Student: The target is the plasmid mobilization relaxosome protein MobC from Gluconobacter.

Target sequence: MVKKSPAAQGRKRDVRVRLPDDQHGEAVAEAARQGVSLSRYVRTVLLEHCLTRRPPDEVASALSSLSRQLSAIGNNLNQIAHVLNAGNHAPVSQVLKDVQAANSETRALLRNLQP

Starting minibinder sequence: MSRAEKRRRLLELLKENGENMRQAPRVSEPLKEARFRLAAAEANAADPDSPDDPDDQDALIARIEREVRRLTRELAEHIAYGRELLRQMREVVQ

Folding the sequences together gives this model.
Amino acid sequence: MVKKSPAAQGRKRDVRVRLPDDQHGEAVAEAARQGVSLSRYVRTVLLEHCLTRRPPDEVASALSSLSRQLSAIGNNLNQIAHVLNAGNHAPVSQVLKDVQAANSETRALLRNLQP
Amino acid sequence: MSRAEKRRRLLELLKENGENMRQAPRVSEPLKEARFRLAAAEANAADPDSPDDPDDQDALIARIEREVRRLTRELAEHIAYGRELLRQMREVVQ
Repeated sequence: MVKKSPAAQGRKRDVRVRLPDDQHGEAVAEAARQGVSLSRYVRTVLLEHCLTRRPPDEVASALSSLSRQLSAIGNNLNQIAHVLNAGNHAPVSQVLKDVQAANSETRALLRNLQP
Repeated sequence: MSRAEKRRRLLELLKENGENMRQAPRVSEPLKEARFRLAAAEANAADPDSPDDPDDQDALIARIEREVRRLTRELAEHIAYGRELLRQMREVVQ
């Protein structure tokens, strides 16, 4: 039951999160210790995390990078396929299918590792 | 296998696949260029107004076609290896 009270200045977007009761209580207690509202505490922690650029899970990041590389290769092959006349692009089309399969396999692994 | 052991093994396989995939643009970019050059050479050979010797144009097309075949095979090898590493990763997460 996190409540947010947007500040009066500028364009702001609300974010609603749900926390287990023990985690919510810990966050409220810490905000109180620091003499700030819960929303200010959460905002500060979130901004510090984003500014420090703490990496997401290293495995998930590597899989996402692999997927982006495969997508770029697939785009190159698709552009090649668009300039070929019919009749002799089967080897390129097969590699494109293999790239698409590799990307699907990469994405499936990424989904399996996320909660 | 423990969760920590699975994570370590996945990172090893991903490091190897990342190195493999860093080589792939060195093949796919020249392949794209070779295919566009091939299309241009074919169009020039078909142009009745071209001043170029048809035998020279046929030889050029043949050279580009050989390079395209070589690059396509090399790229297919990188992708096949990457898929084998992905297969091993799937076994780790089972």

Tutor: Every structure and outcome here is a computed prediction, with nothing measured in a lab.

Student: Is the binder worse after Leu75Gln than at the start?

Tutor: Yes, it is predicted to bind far worse. Leu75, on the binder's second helix, nestles against the target's Ile73, Leu77 and Val95. With glutamine, no reliable complex emerges, probably because this greasy patch offers a polar amide no hydrogen-bond partners. The starting design remains the current lead.

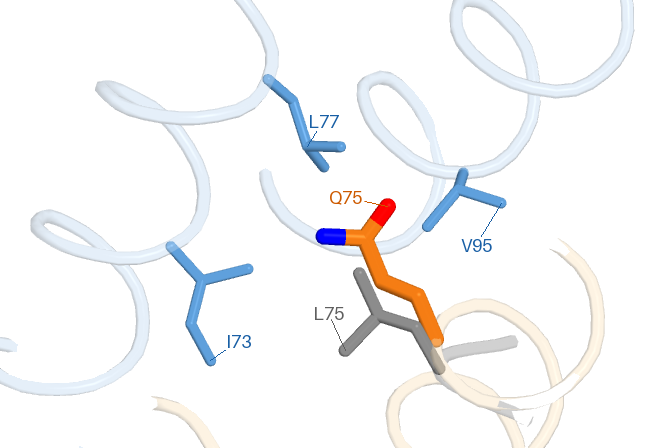
Leu75Gln beside target Ile73, Leu77 and Val95, with the old side chain gray, the new one orange and target residues blue. The close-ups each come from a single predicted structure, whose polar contacts are dashed; only those that persist from model to model count as bonds in the text.

Student: Does Leu14Arg make it a better binder?

Tutor: No, a far worse one in the prediction. Leu14, on the first helix, rests against the target's Val59, Ala62 and Leu63, whereas the mutant cannot be placed with confidence. A long, charged side chain likely fits this nonpolar surface poorly.

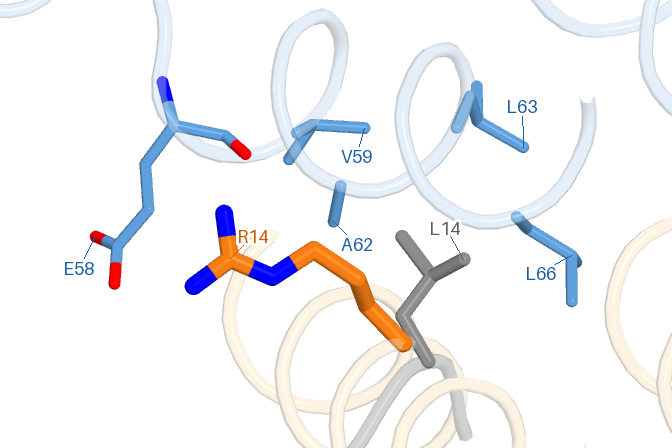
Leu14Arg with target Val59, Ala62 and Leu63.

Student: Tighter or looser binding after Arg9Ile?

Tutor: Neither, really, as modelled. Neither side chain keeps a consistent contact with the target from this first-helix position, which may be why losing the charge matters so little. The mutation is not kept.

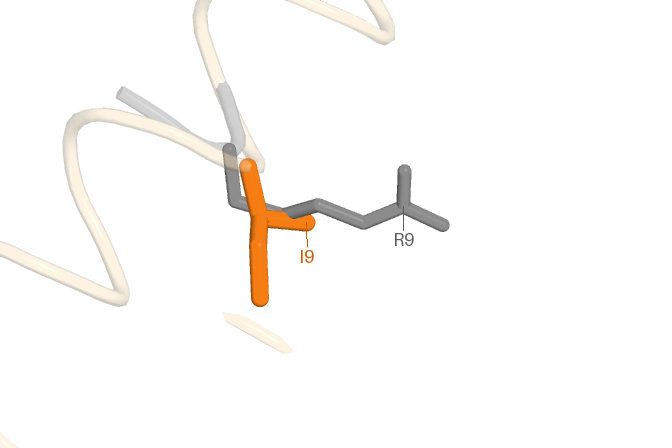
Arg9Ile, with no target residue near enough to be drawn.

Student: With Met89Trp, would the binder hold the target more firmly?

Tutor: No, the expected hold is far weaker. Met89, near the end of the second helix, lies against the target's Leu109, and tryptophan leaves the binding arrangement uncertain. Its rigid rings may be too bulky where flexible methionine fits.

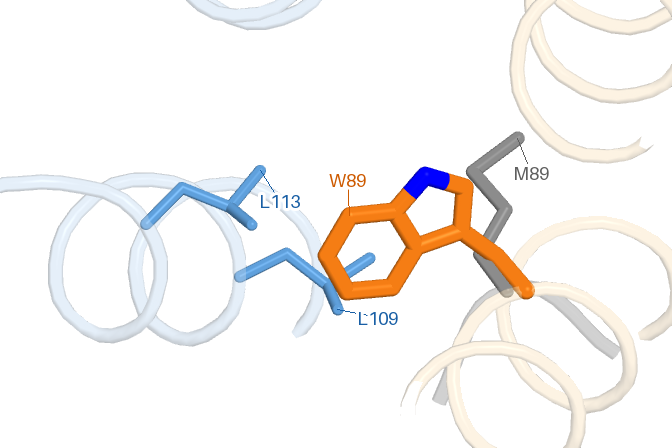
Met89Trp with target Leu109 and Leu113.

Student: Will the target be bound less tightly after Leu14Tyr?

Tutor: Yes, much less tightly, by prediction. Leucine's fit against the target's Val59, Ala62 and Leu63 gives way to a complex too uncertain to interpret. Together with arginine, this suggests the site prefers a compact, nonpolar side chain.

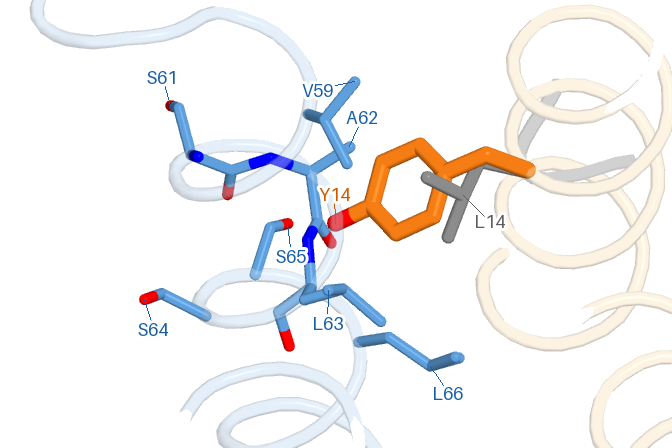
Leu14Tyr with target Val59, Ala62, Leu63 and Leu66.

Student: Consider Leu86Ile. Does it raise, lower or preserve binding?

Tutor: It lowers predicted binding. Leu86, on the second helix, meets the target's Ala102 and Thr106, while the mutant has no dependable placement. Isoleucine is the same size but branches nearer the backbone, so shape seems to matter here as well as greasiness.

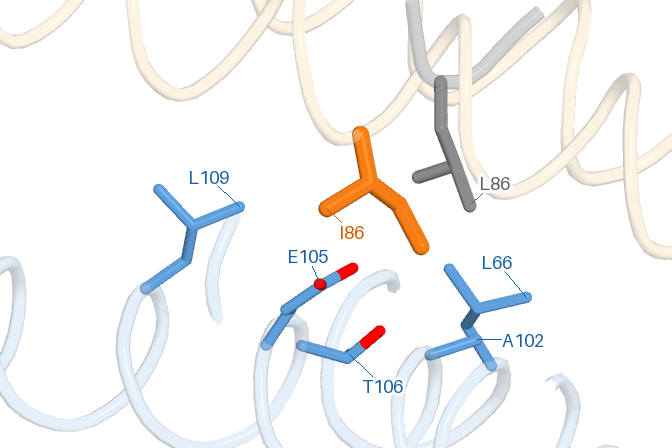
Leu86Ile with target Ala102, Thr106 and Leu109.

Student: Is the Gly18Asn mutant a worse binder than the current lead?

Tutor: No, it is predicted to bind far better, and it becomes the current lead. Gly18, in the first helix, only grazes the target's Gln69, while asparagine reaches it with a hydrogen bond. Adding a side chain may also fill a gap and steady the helix, since glycine leaves a backbone unusually flexible.

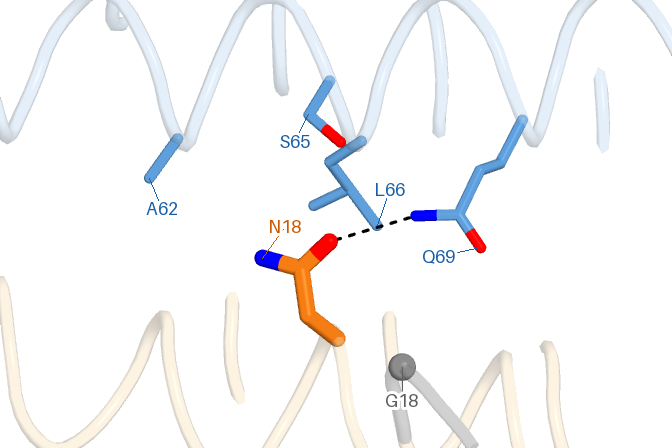
Gly18Asn with target Ala62, Ser65, Leu66 and Gln69.

Student: Does Arg3Met improve on that?

Tutor: No, computed binding is far worse. Arg3, at the start of the first helix, has no lasting target contact, and methionine merely brushes the target's Glu26. These contacts do not explain the drop.

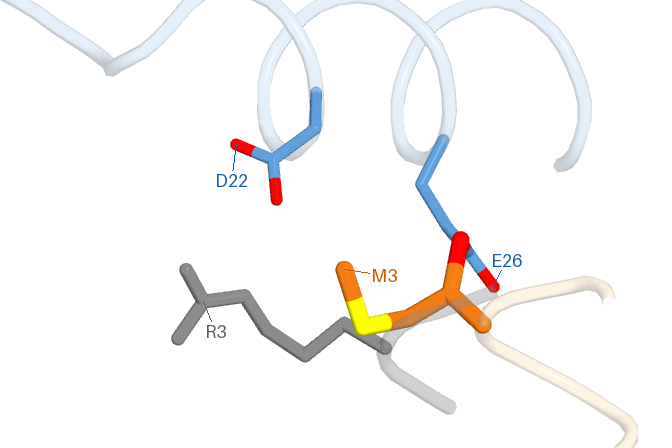
Arg3Met with target Asp22 and Glu26.

Student: Tighter or looser after Leu14Tyr, now that the binder carries Asn18?

Tutor: Far looser again, in the prediction. Tyrosine keeps leucine's contacts with the target's Val59 and Ala62 but loses Leu63, and the binder's Asn18 loses its hydrogen bond to target Gln69. The larger ring may keep this stretch of helix from seating closely.

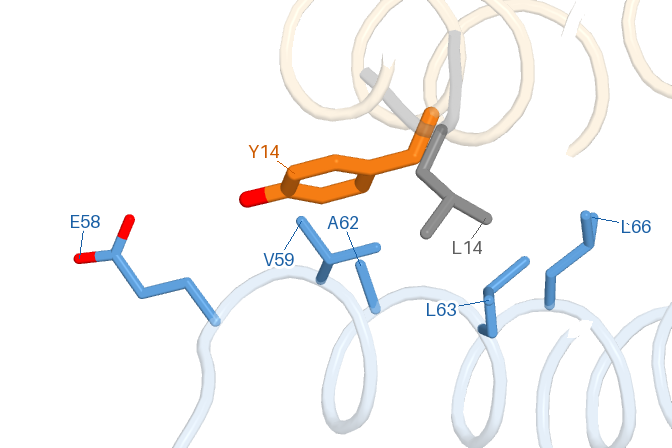
Leu14Tyr with target Glu58, Val59, Ala62, Leu63 and Leu66.

Student: Would Pro25Gly give a firmer hold?

Tutor: Yes, a much firmer predicted hold, and this mutant, which retains Asn18, becomes the current lead. Pro25, in the first helix, makes no consistent target contact. Glycine only skims the target's Ile73, but the binder's Ser28 now settles against that residue too. Proline cannot donate a backbone hydrogen bond and tends to bend helices, so removing it plausibly lets this one lie better along the target.

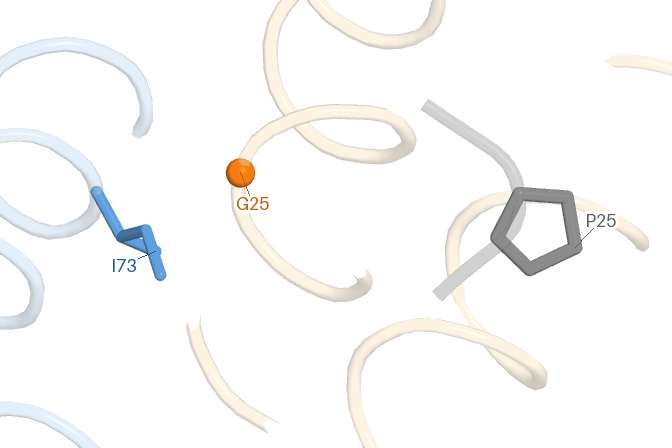
Pro25Gly with target Ile73.

Student: Will the target be held less tightly after Thr72Ile?

Tutor: No, about equally tightly, as modelled. From the second helix, either side chain touches the target's Pro91 and Val92, so threonine's hydroxyl appears dispensable. Elsewhere, binder Arg35 trades target Leu84 for Gln79, and binder Glu29 loses its hydrogen bond to target Asn76. The current lead keeps Thr72.

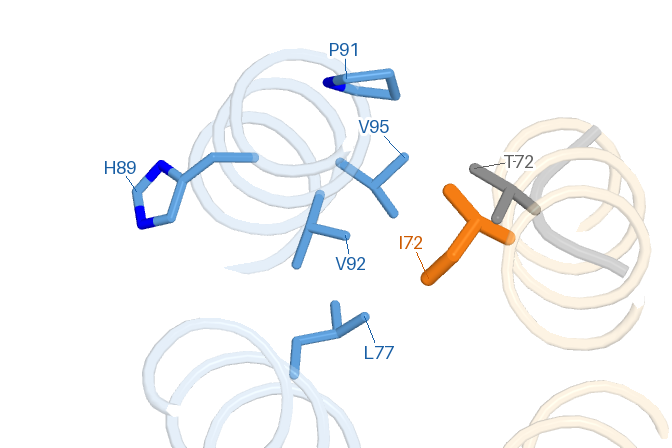
Thr72Ile with target Pro91, Val92 and Val95.

Student: Does Ile79Glu raise, lower or preserve binding?

Tutor: It sharply lowers predicted binding. Ile79, on the second helix, sits against the target's Asp98 and Val99, and glutamate yields no trustworthy complex. Its negative charge would probably be repelled by the aspartate and poorly accommodated beside the valine.

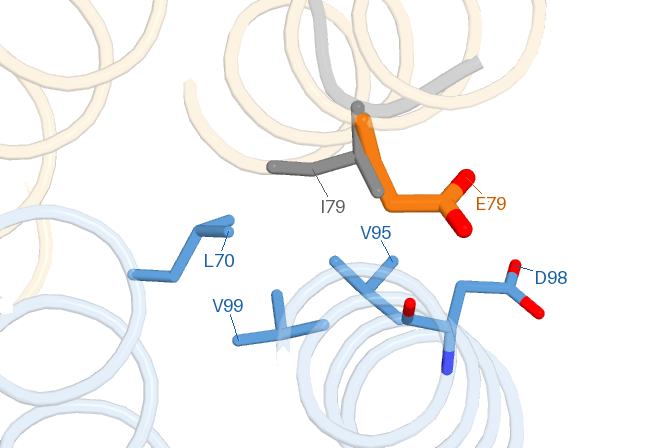
Ile79Glu with target Leu70, Val95, Asp98 and Val99.

Student: Is the binder worse after Asn18Leu?

Tutor: No, it is expected to bind about the same, and Asn18 stays. In the current lead, asparagine hydrogen-bonds to the target's Ser65 and Gln69 and to the backbone of Ala62 and Leu66, also leaning on Leu66. Leucine simply fits against Ala62, Ser65 and Leu66. The advantage over glycine may therefore come from filling the space or supporting the helix, more than from any particular hydrogen bond.

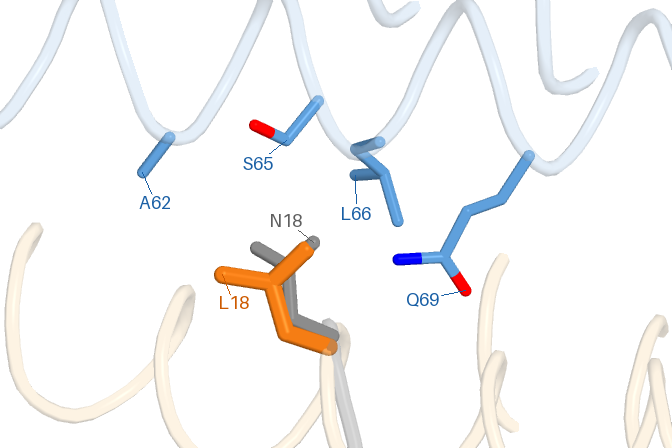
Asn18Leu with target Ala62, Ser65, Leu66 and Gln69.

Student: Does Arg83Pro make a better binder?

Tutor: No, a far worse one by prediction. Arg83 forms salt bridges with the target's Asp98 and Glu105 and touches Ala102, while the mutant has no convincing bound arrangement. Proline removes the positive charge and probably distorts the second helix, and this mutant cannot separate those effects.

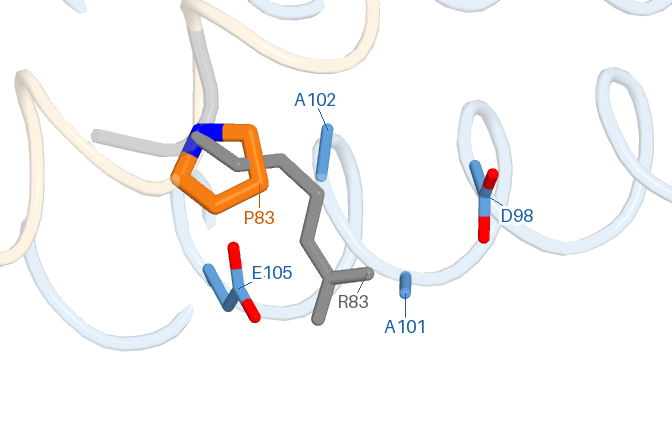
Arg83Pro with target Asp98, Ala102 and Glu105.

Student: Tighter or looser with Ile79Trp?

Tutor: Much looser, as computed. Tryptophan still meets the target's Asp98 and Val99 and adds Leu70 and Ala102, while binder Leu86 gains target Glu105. But the binder's Ser28 and Leu75 both lose target Ile73, and its Thr72 loses target Pro91. The bulky rings seem to gain local contact by prying the interface apart elsewhere.

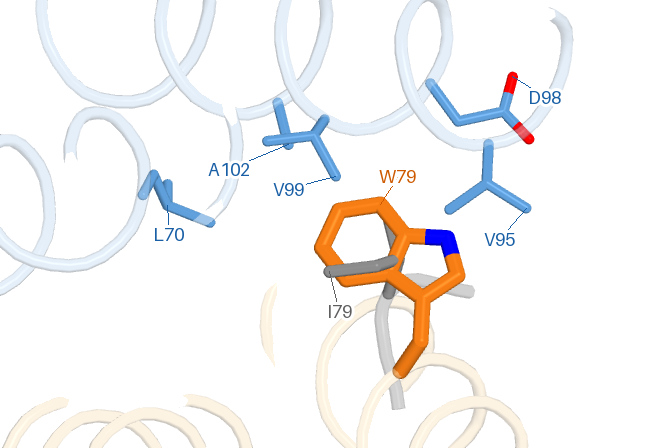
Ile79Trp with target Leu70, Asp98, Val99 and Ala102.

Student: Would the binder grip more firmly with Arg35Ala?

Tutor: Yes, more firmly in the prediction, and the mutation joins the current lead. On the first helix, alanine keeps arginine's contacts with the target's Ile80 and Leu84. Binder Glu42 gains a hydrogen bond to target Asn85, and binder Glu65 now touches and hydrogen-bonds to target Asn88. A methyl group apparently suffices for this nonpolar patch, and shedding the long, charged side chain may let neighbouring surfaces approach.

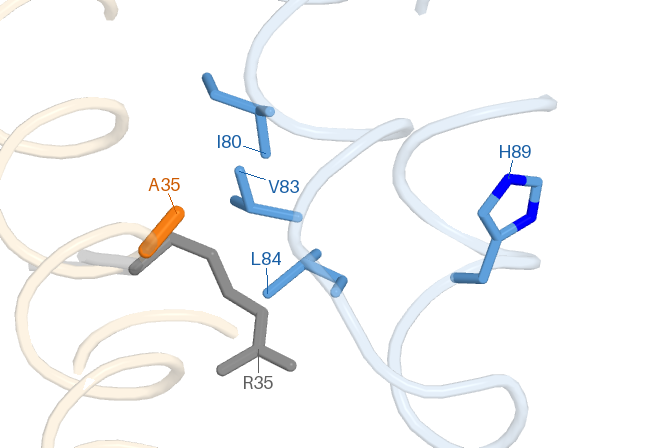
Arg35Ala with target Ile80, Val83 and Leu84.

Student: Will the target be bound less tightly after Ile79Thr?

Tutor: No, predicted binding is about equal, and Ile79 stays. Threonine keeps the contacts with the target's Asp98 and Val99, though binder Glu65 no longer rests against target Asn88. Like isoleucine, it is compact, uncharged and branched near the backbone, which may be why it is tolerated where glutamate and tryptophan are not.

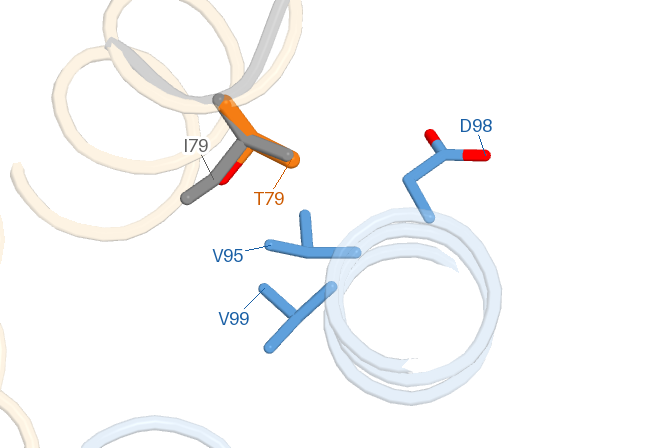
Ile79Thr with target Val95, Asp98 and Val99.

Student: Which design ranks best overall?

Tutor: The one carrying Gly18Asn, Pro25Gly and Arg35Ala. It is predicted to bind far better than the start, with a confidently modelled interface.

Its sequence is: MSRAEKRRRLLELLKENNENMRQAGRVSEPLKEAAFRLAAAEANAADPDSPDDPDDQDALIARIEREVRRLTRELAEHIAYGRELLRQMREVVQ

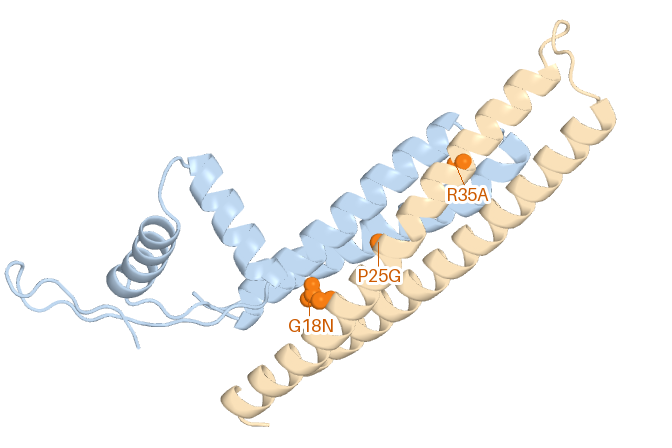
The whole final complex, with the target pale blue, the binder pale orange and the side chains that differ from the start as orange spheres.

Student: So what does this target want from a binder?

Tutor: The predictions favor two helices presenting closely fitted, largely nonpolar side chains. That means binder Leu14 against target Val59, Ala62 and Leu63, Leu75 against target Ile73, Leu77 and Val95, Leu86 against target Ala102 and Thr106, and Met89 against target Leu109. Binder Arg7, Arg83 and Arg90 add salt bridges to the target's Asp57, Asp98 and Glu105, though no mutant isolates the value of those charges.

In the binder, they also favor asparagine or leucine filling position 18, glycine over proline at 25, small alanine over arginine at 35, and a compact, uncharged residue at 79. Position 72 accepts threonine or isoleucine, and Arg3 is best retained, for unclear reasons. They disfavor proline within the contacting helices, glutamine at 75, isoleucine at 86, negative charge facing target Asp98, and oversized side chains at 14, 79 and 89, even when the extra bulk reaches more of the target.